Q: Which residue stands out at this site on the DUF3846 domain-containing protein from Bacillota?

A: A glycine in one of the target's strands, whose backbone hydrogen-bonds to the starting nanobody's CDR2 loop. All structures and binding outcomes here are computed, with no experiment behind them.

Q: The target sequence is: MKDDNKIRVLKIEPGKMPYEKEMVNDLEGIQAEVGGFFECVYLEDGCIAVVNEEGKLNGMELNRRIGNDIIAGPFFICGDSEDGEFVSLTDVECEKYMGEFKGIPEFSGDEPEAQPRMTFISFKY

The starting nanobody is: EVQLLESGGGEVQPGGSLRLSCAASGFTIRRYLMSWYRQAPGKQREWVSEIFPGSITEYAESVKGRFTISRDNAKNTLYLQMSSLRAEDTAVYYCAKTRHVLGEIEVLHWGQGTLVTVKP

Backbone model:
Amino acid sequence: MKDDNKIRVLKIEPGKMPYEKEMVNDLEGIQAEVGGFFECVYLEDGCIAVVNEEGKLNGMELNRRIGNDIIAGPFFICGDSEDGEFVSLTDVECEKYMGEFKGIPEFSGDEPEAQPRMTFISFKY
Amino acid sequence: EVQLLESGGGEVQPGGSLRLSCAASGFTIRRYLMSWYRQAPGKQREWVSEIFPGSITEYAESVKGRFTISRDNAKNTLYLQMSSLRAEDTAVYYCAKTRHVLGEIEVLHWGQGTLVTVKP
Repeated sequence: MKDDNKIRVLKIEPGKMPYEKEMVNDLEGIQAEVGGFFECVYLEDGCIAVVNEEGKLNGMELNRRIGNDIIAGPFFICGDSEDGEFVSLTDVECEKYMGEFKGIPEFSGDEPEAQPRMTFISFKY
Repeated sequence: EVQLLESGGGEVQPGGSLRLSCAASGFTIRRYLMSWYRQAPGKQREWVSEIFPGSITEYAESVKGRFTISRDNAKNTLYLQMSSLRAEDTAVYYCAKTRHVLGEIEVLHWGQGTLVTVKP
């Protein structure tokens, strides 16, 4: 088995300090890390926070703020290649995001950003 | 405004190959779940393939091993490379900007479609 399918990421779980880990870089591996289907939040330096796209709808624990949103559930940070692939963080990127997310916030649950966005099933043609 | 413009359809013999293109504007395709669907005459539109951010791909069982979804982020263009084509692959093929919600797929925008005909 080749090791090409593994990447080094910064894992961030609700209520916990961030930590480095390796993960399998395929759909099953990503779903194992975030607890379901995922979406991406693109960070200022080009790294990506990969988050559960239904975390708030599924009632997952509130985790961290990113920009104007509160992320629910576990997520990870990885790099982004020119070809749009998820890639390992560099040591510098790991240190940066470890420092950024080491604080463990408290949420009341009443924040506007803590509410799930309602999505309706689209009508198809 | 979001637009999706498919091209590359045509007539092929069984066992042949085609590459479909979907030129996107109004958004950056690398950031979204992009999908191909198809609709054979008289049938419902069906999911064919999807590509997630991070270039993670998934395929309908009927096309696995024969079709490859990809994208060129510099050209903001989605592709479907089709090979080993069969008569049952005859359909109008649609590019779509999509997302997963509550165990379902929401289609945010459809393309116009491009016809693929595999001759008997």

How do they meet?

A: Numbering runs sequentially along each chain, without an antibody scheme. In CDR2, Gly54 and Ser55 bond to that target glycine, Gly84, while Phe52 and Ile56 cover a hydrophobic patch around target Leu27. In CDR1, Arg30 forms a salt bridge with target Asp80. In CDR3, His100 rests on target Phe37.

Q: Does the R30L, S55R, L102T variant bind more tightly than the starting design, our first reference?

A: No, it is predicted to bind far less tightly. The edits remove Arg30's salt bridge, replace the small serine beside target Gly84 with a long cation, and shorten a leucine lying against target Leu57. The variant cannot be placed reliably, so the cost of each is unclear.

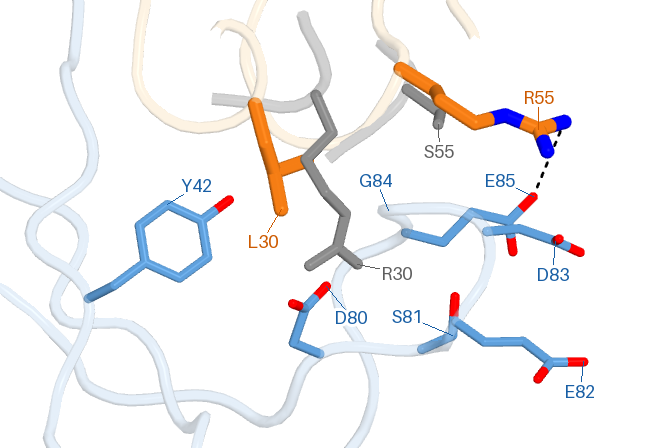
Binder edits S55R and R30L, with old side chains gray, new ones orange, and target residues including Asp80, Ser81 and Gly84 blue. Dashes in these pictures mark polar contacts in a single prediction; only those that persist from model to model count as bonds in the text.

Q: Suppose I56F, T57I and E106Y go in. What happens to binding?

A: Predicted binding drops sharply. In the reference, Ile56 contacts target Asp26, Leu27 and Ile30, Thr57 has no steady partner, and Glu106 only grazes target Ser122. No dependable complex emerges to show which edit does the harm.

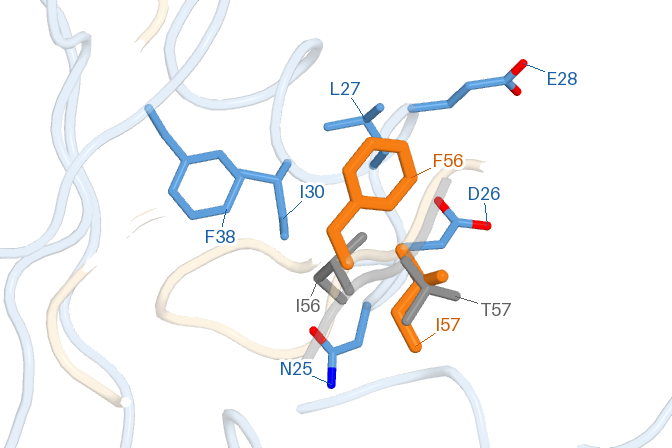
I56F and T57I laid onto the reference's pose, near target Asp26, Leu27 and Ile30.

Q: Do I56M, H100A, V101P and E104D bring stronger binding?

A: No, modelled binding weakens greatly, and the variant's placement is uncertain. Alanine removes the ring that meets target Phe37, and proline may restrict CDR3's shape, but neither effect is separated from the other edits.

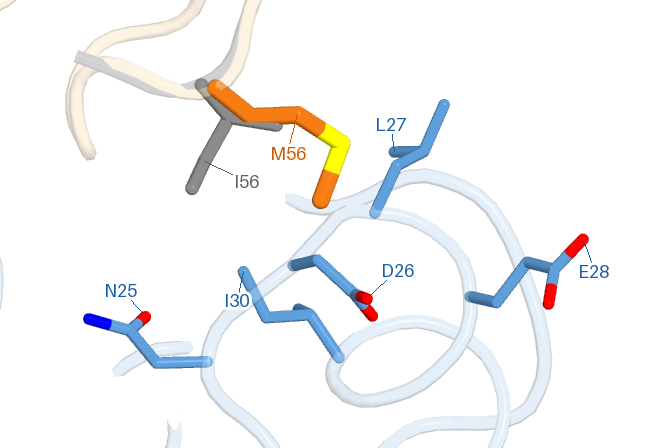
I56M laid onto the reference's pose, beside target Asp26, Leu27 and Ile30.

Q: Is the S55L, I56F, E58R variant a tighter binder?

A: Yes, it is predicted to be tighter, and it becomes the reference. Leu55 trades serine's hydrogen bonds for packing against target Gly84 and Glu85. Phe56 keeps isoleucine's partners and also reaches target Asn25 and Phe86, and binder Pro53 now meets Phe86 too. The larger ring plausibly fills the patch better. Arg58 still lies on target Leu27, and its charge may suit this acidic protein. Since I56F also appears in an earlier loss, the accompanying edits matter.

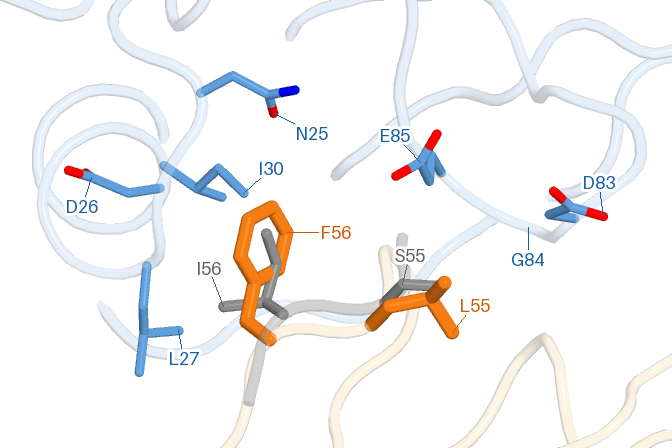
I56F and S55L with target Asn25, Leu27, Ile30, Gly84 and Glu85.

Q: What happens with P53Q, F56L, R99V and H100M?

A: Computed binding falls steeply, leaving no trustworthy pose. Every edit disturbs reference packing: Pro53 on target Phe38, Cys40 and Phe86, Phe56 on the Leu27 patch, Arg99 on target Phe120, and His100 on target Phe37. Losing several rings together probably spoils the fit.

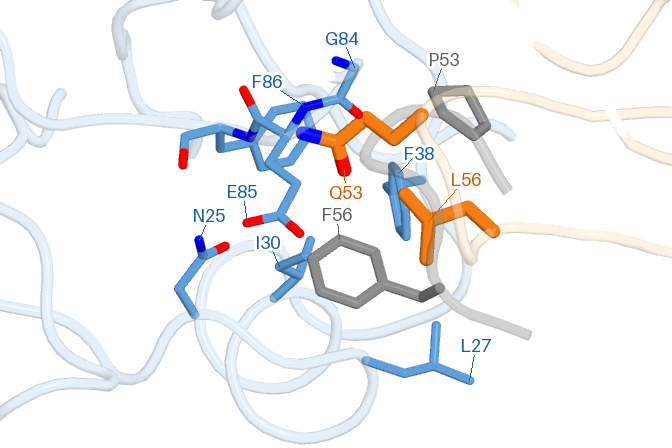
F56L and P53Q among target Leu27, Ile30, Phe38 and Phe86.

Q: Do I29L, F52Y and L55G strengthen binding?

A: No, predicted binding weakens. Tyr52 keeps target Leu27 and Phe38 but loses Phe37, Gly55 hardly reaches target Gly84, and binder position 29 stays out of steady contact. Binder Arg71 gains a hydrogen bond to Gly84's backbone, but Arg30 loses its bond to target Ser81 and Pro53 leaves target Phe86. The lost packing may outweigh the new bond.

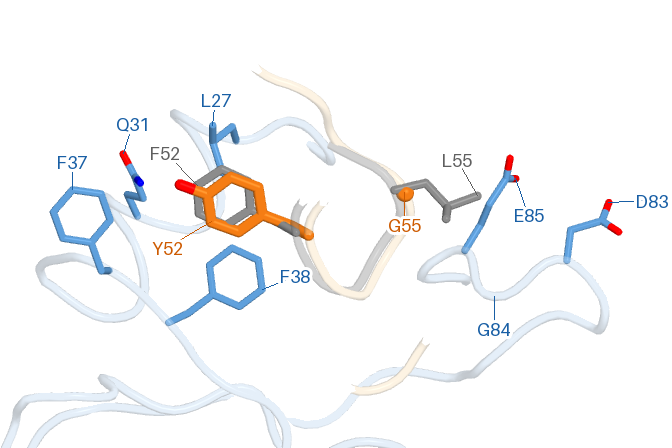
F52Y and L55G with target Leu27, Phe37, Phe38 and Gly84.

Q: Does the I29L, F52Y, V101R, E106V variant hold the target more tightly?

A: Yes, the prediction is tighter, making this the reference. Leu29 and Tyr52 behave as before, which casts suspicion on L55G in the previous variant. Where Val101 brushed target Glu54, Arg101 also brushes Glu53, Leu57 and Thr119. Val106 gives up glutamate's contact with target Phe120, and binder Arg99 gains a hydrogen bond to Glu53's backbone. A more positive CDR3 may suit this acidic target loop.

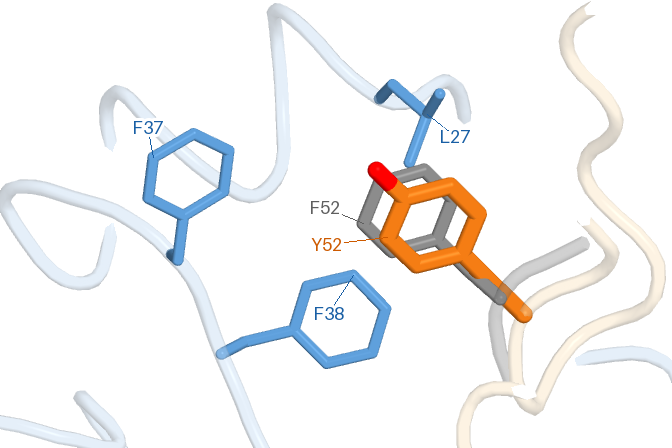
F52Y beside target Leu27, Phe37 and Phe38.

Q: If R31Y, G54P and F56L are introduced, how does binding respond?

A: It is expected to decrease greatly, and no pose is convincing. Proline lacks the amide hydrogen and flexibility of Gly54, so it could break the backbone pairing with target Gly84. The variant also gives up the Phe56 ring and the arginine lying on target Tyr42.

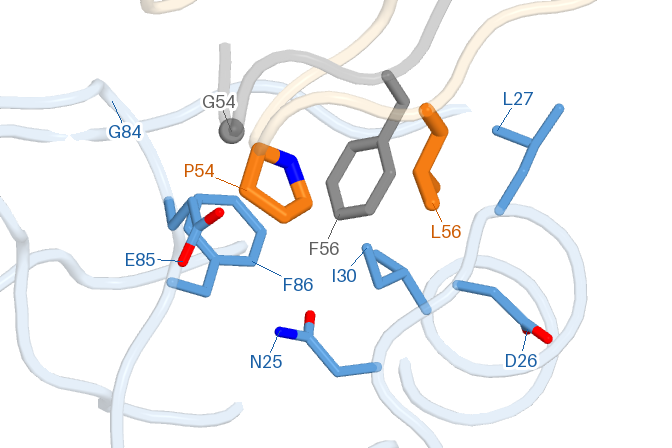
F56L and G54P near target Leu27, Ile30, Gly84 and Phe86.

Q: Does stronger binding result from T28I, L102G and I105L?

A: Yes, modelled binding is stronger, and these edits join the reference. Gly102 keeps leucine's backbone hydrogen bond to target Glu54, which needs no side chain. Binder positions 28 and 105 have no steady target contact before or after. The contacts do not explain this gain.

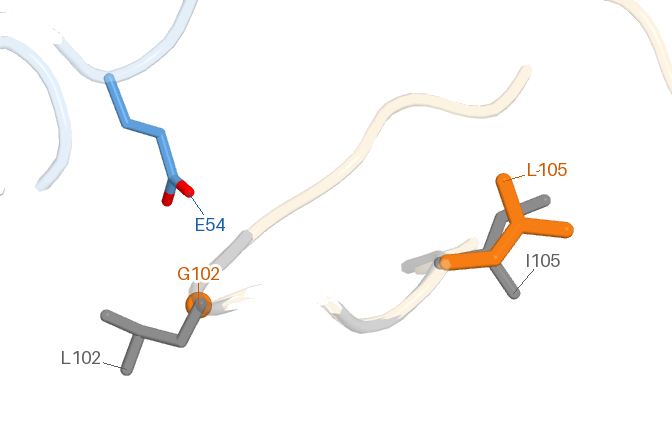
L102G and I105L with target Glu54.

Q: Is binding tighter with R31T, H100Y, R101H and V107A?

A: No, it is predicted to be much looser. In the current reference, His100 hydrogen-bonds to target Glu53 through both backbone and side chain. Tyr100 keeps the backbone bond and the contact with target Phe37, but loses the side-chain bond. Arg101's packing against target Glu54 fades to a light touch with histidine. Thr31 meets target Cys40 as well as Tyr42, and Ala107 loses a faint contact with target Phe123. A weaker hold on the glutamates is a plausible cause.

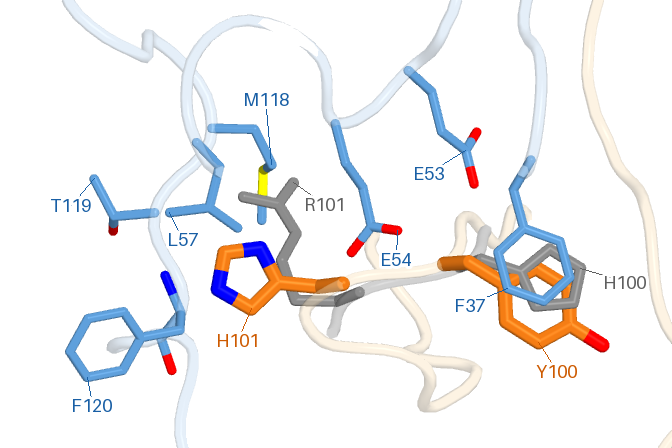
R101H and H100Y near target Phe37, Glu53 and Glu54.

Q: What do R31L, Y52L and R58L do to binding?

A: Computed binding decreases sharply. Leu31 only skims target Tyr42, where arginine packed, and Leu52 keeps target Phe38 but loses Leu27. Binder Leu58 retains its contact with Leu27. Leucine seems to lack the reach of Arg31 and the breadth of Tyr52, and positive charge is lost as well.

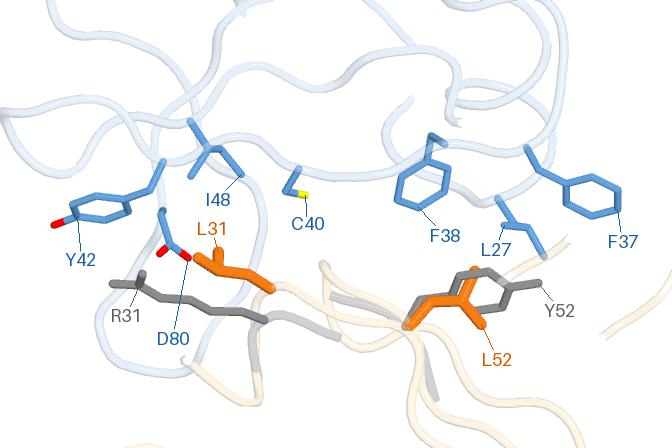
Y52L and R31L with target Leu27, Phe38, Cys40 and Tyr42.

Q: Do G54R, R101S and G103E make binding stronger?

A: No, it is predicted to be far weaker, with no reliable placement. Arginine may crowd the backbone pairing with target Gly84. Removing Arg101 and adding Glu103 also makes CDR3 more negative beside target Glu54, which could cause repulsion.

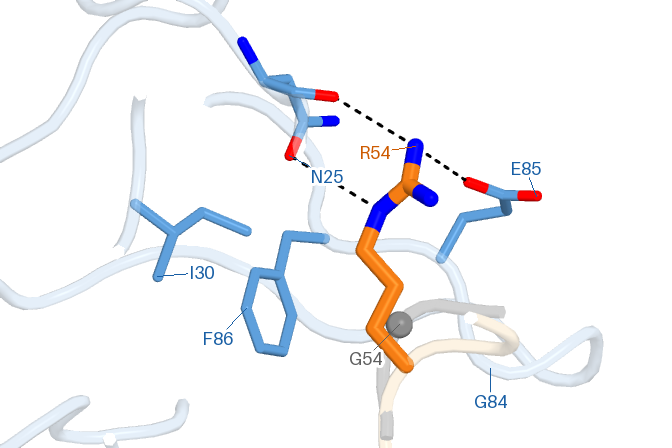
G54R beside target Gly84, Glu85 and Phe86.

Q: Does the L55D, R58K, G102I, G103Y variant bind more tightly?

A: No, far less tightly by prediction. Aspartate replaces leucine's packing with a negative charge near target Glu85, and bulky residues replace the glycines near target Glu54. Lysine is a milder change at the contact with target Leu27. Repulsion and crowding remain guesses, since the pose is unresolved.

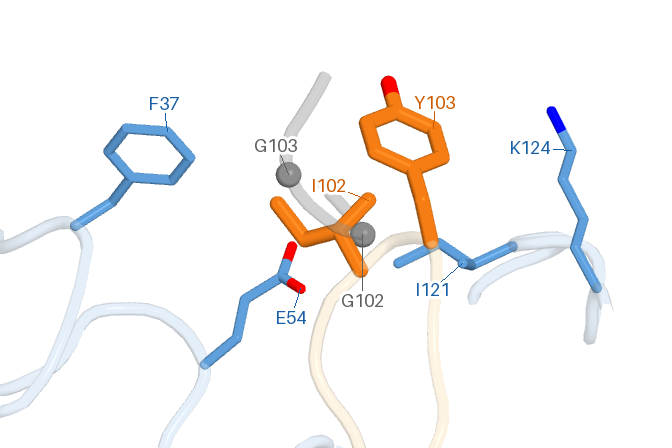
G102I and G103Y near target Phe37, Glu54 and Ile121.

Q: Suppose the edits are R31K, Y52F, G54K and H100K. What follows?

A: Modelled binding drops heavily, and the complex is uncertain. R31K preserves charge and Y52F restores the starting residue. The likelier causes are therefore a long side chain beside target Gly84 and the loss of histidine's fit against target Phe37 and Glu53.

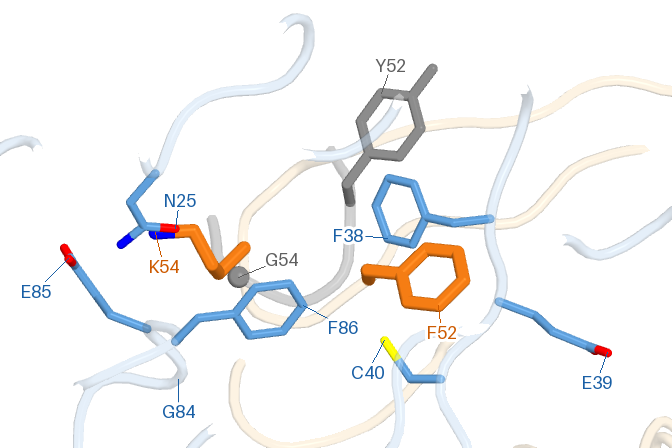
G54K and Y52F with target Phe38, Gly84 and Phe86.

Q: Do R30V, H100I, G102W and L108F give stronger binding?

A: No, predicted binding is much weaker, without a credible pose. Valine cannot form the salt bridge to target Asp80, isoleucine's side chain cannot hydrogen-bond to target Glu53, and tryptophan may crowd target Glu54. Binder Leu108 has only a glancing contact with target Ile121 to lose.

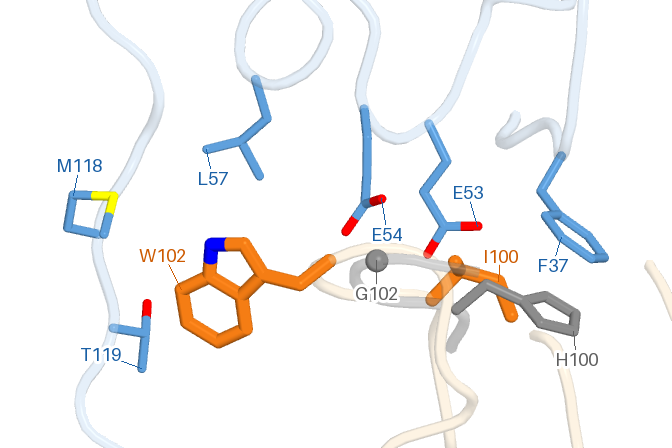
H100I and G102W near target Phe37, Glu53, Glu54 and Leu57.

Q: Is the L33N, L55G, R58E, L108E variant tighter than the reference?

A: No, it is computed to bind less tightly. Gly55 again sheds leucine's packing, while binder Arg71 again bonds to target Gly84 and Pro53 leaves target Phe86. The repetition suggests that Leu55 helps seat CDR2. Glu58 still touches target Leu27, and Asn33 and Glu108 have no steady partners. Binder Arg99 and His100 also lose hydrogen bonding to target Glu53, so L55G may not be the only cause.

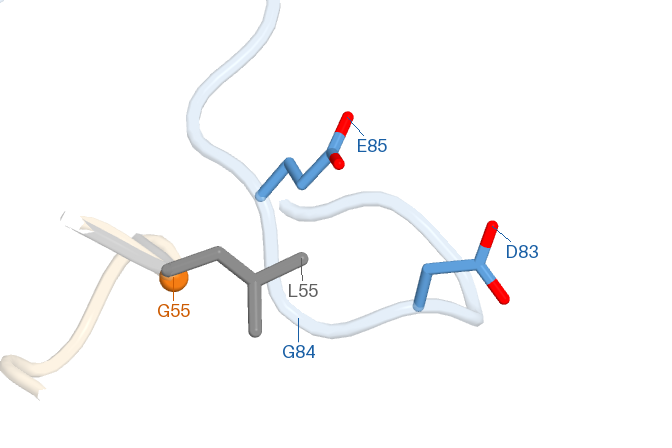
L55G beside target Asp83, Gly84 and Glu85.

Q: Which design is best overall?

A: The one carrying T28I, I29L, F52Y, S55L, I56F, E58R, V101R, L102G, I105L and E106V. It has a confidently modelled interface and is predicted to bind far better than the start.

Its sequence is: EVQLLESGGGEVQPGGSLRLSCAASGFILRRYLMSWYRQAPGKQREWVSEIYPGLFTRYAESVKGRFTISRDNAKNTLYLQMSSLRAEDTAVYYCAKTRHRGGELVVLHWGQGTLVTVKP

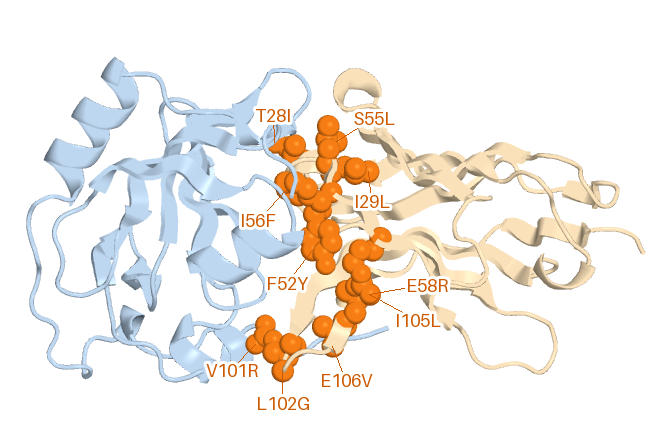
The whole final complex, with the target pale blue, the binder pale orange, and side chains that differ from the start as orange spheres.

Q: What does this target want from a binder?

A: The predictions favor a CDR2 that combines hydrophobic packing with backbone pairing: aromatic rings at 52 and 56 around target Leu27, Pro53 against target Phe38 and Phe86, Gly54 bonded to target Gly84, and leucine at 55. In CDR1 they favor arginines at 30 and 31, for target Asp80 and Tyr42. In CDR3 they favor His100 between target Phe37 and Glu53, flanked by arginines, with glycines at 102 and 103 near target Glu54.

They disfavor replacing Gly54 or His100, stripping the side chain from 55, trading the aromatic rings for leucine, very bulky residues at 102 and 103, and added negative charge near the target's glutamates. Because every variant combines edits, each of these preferences is an inference.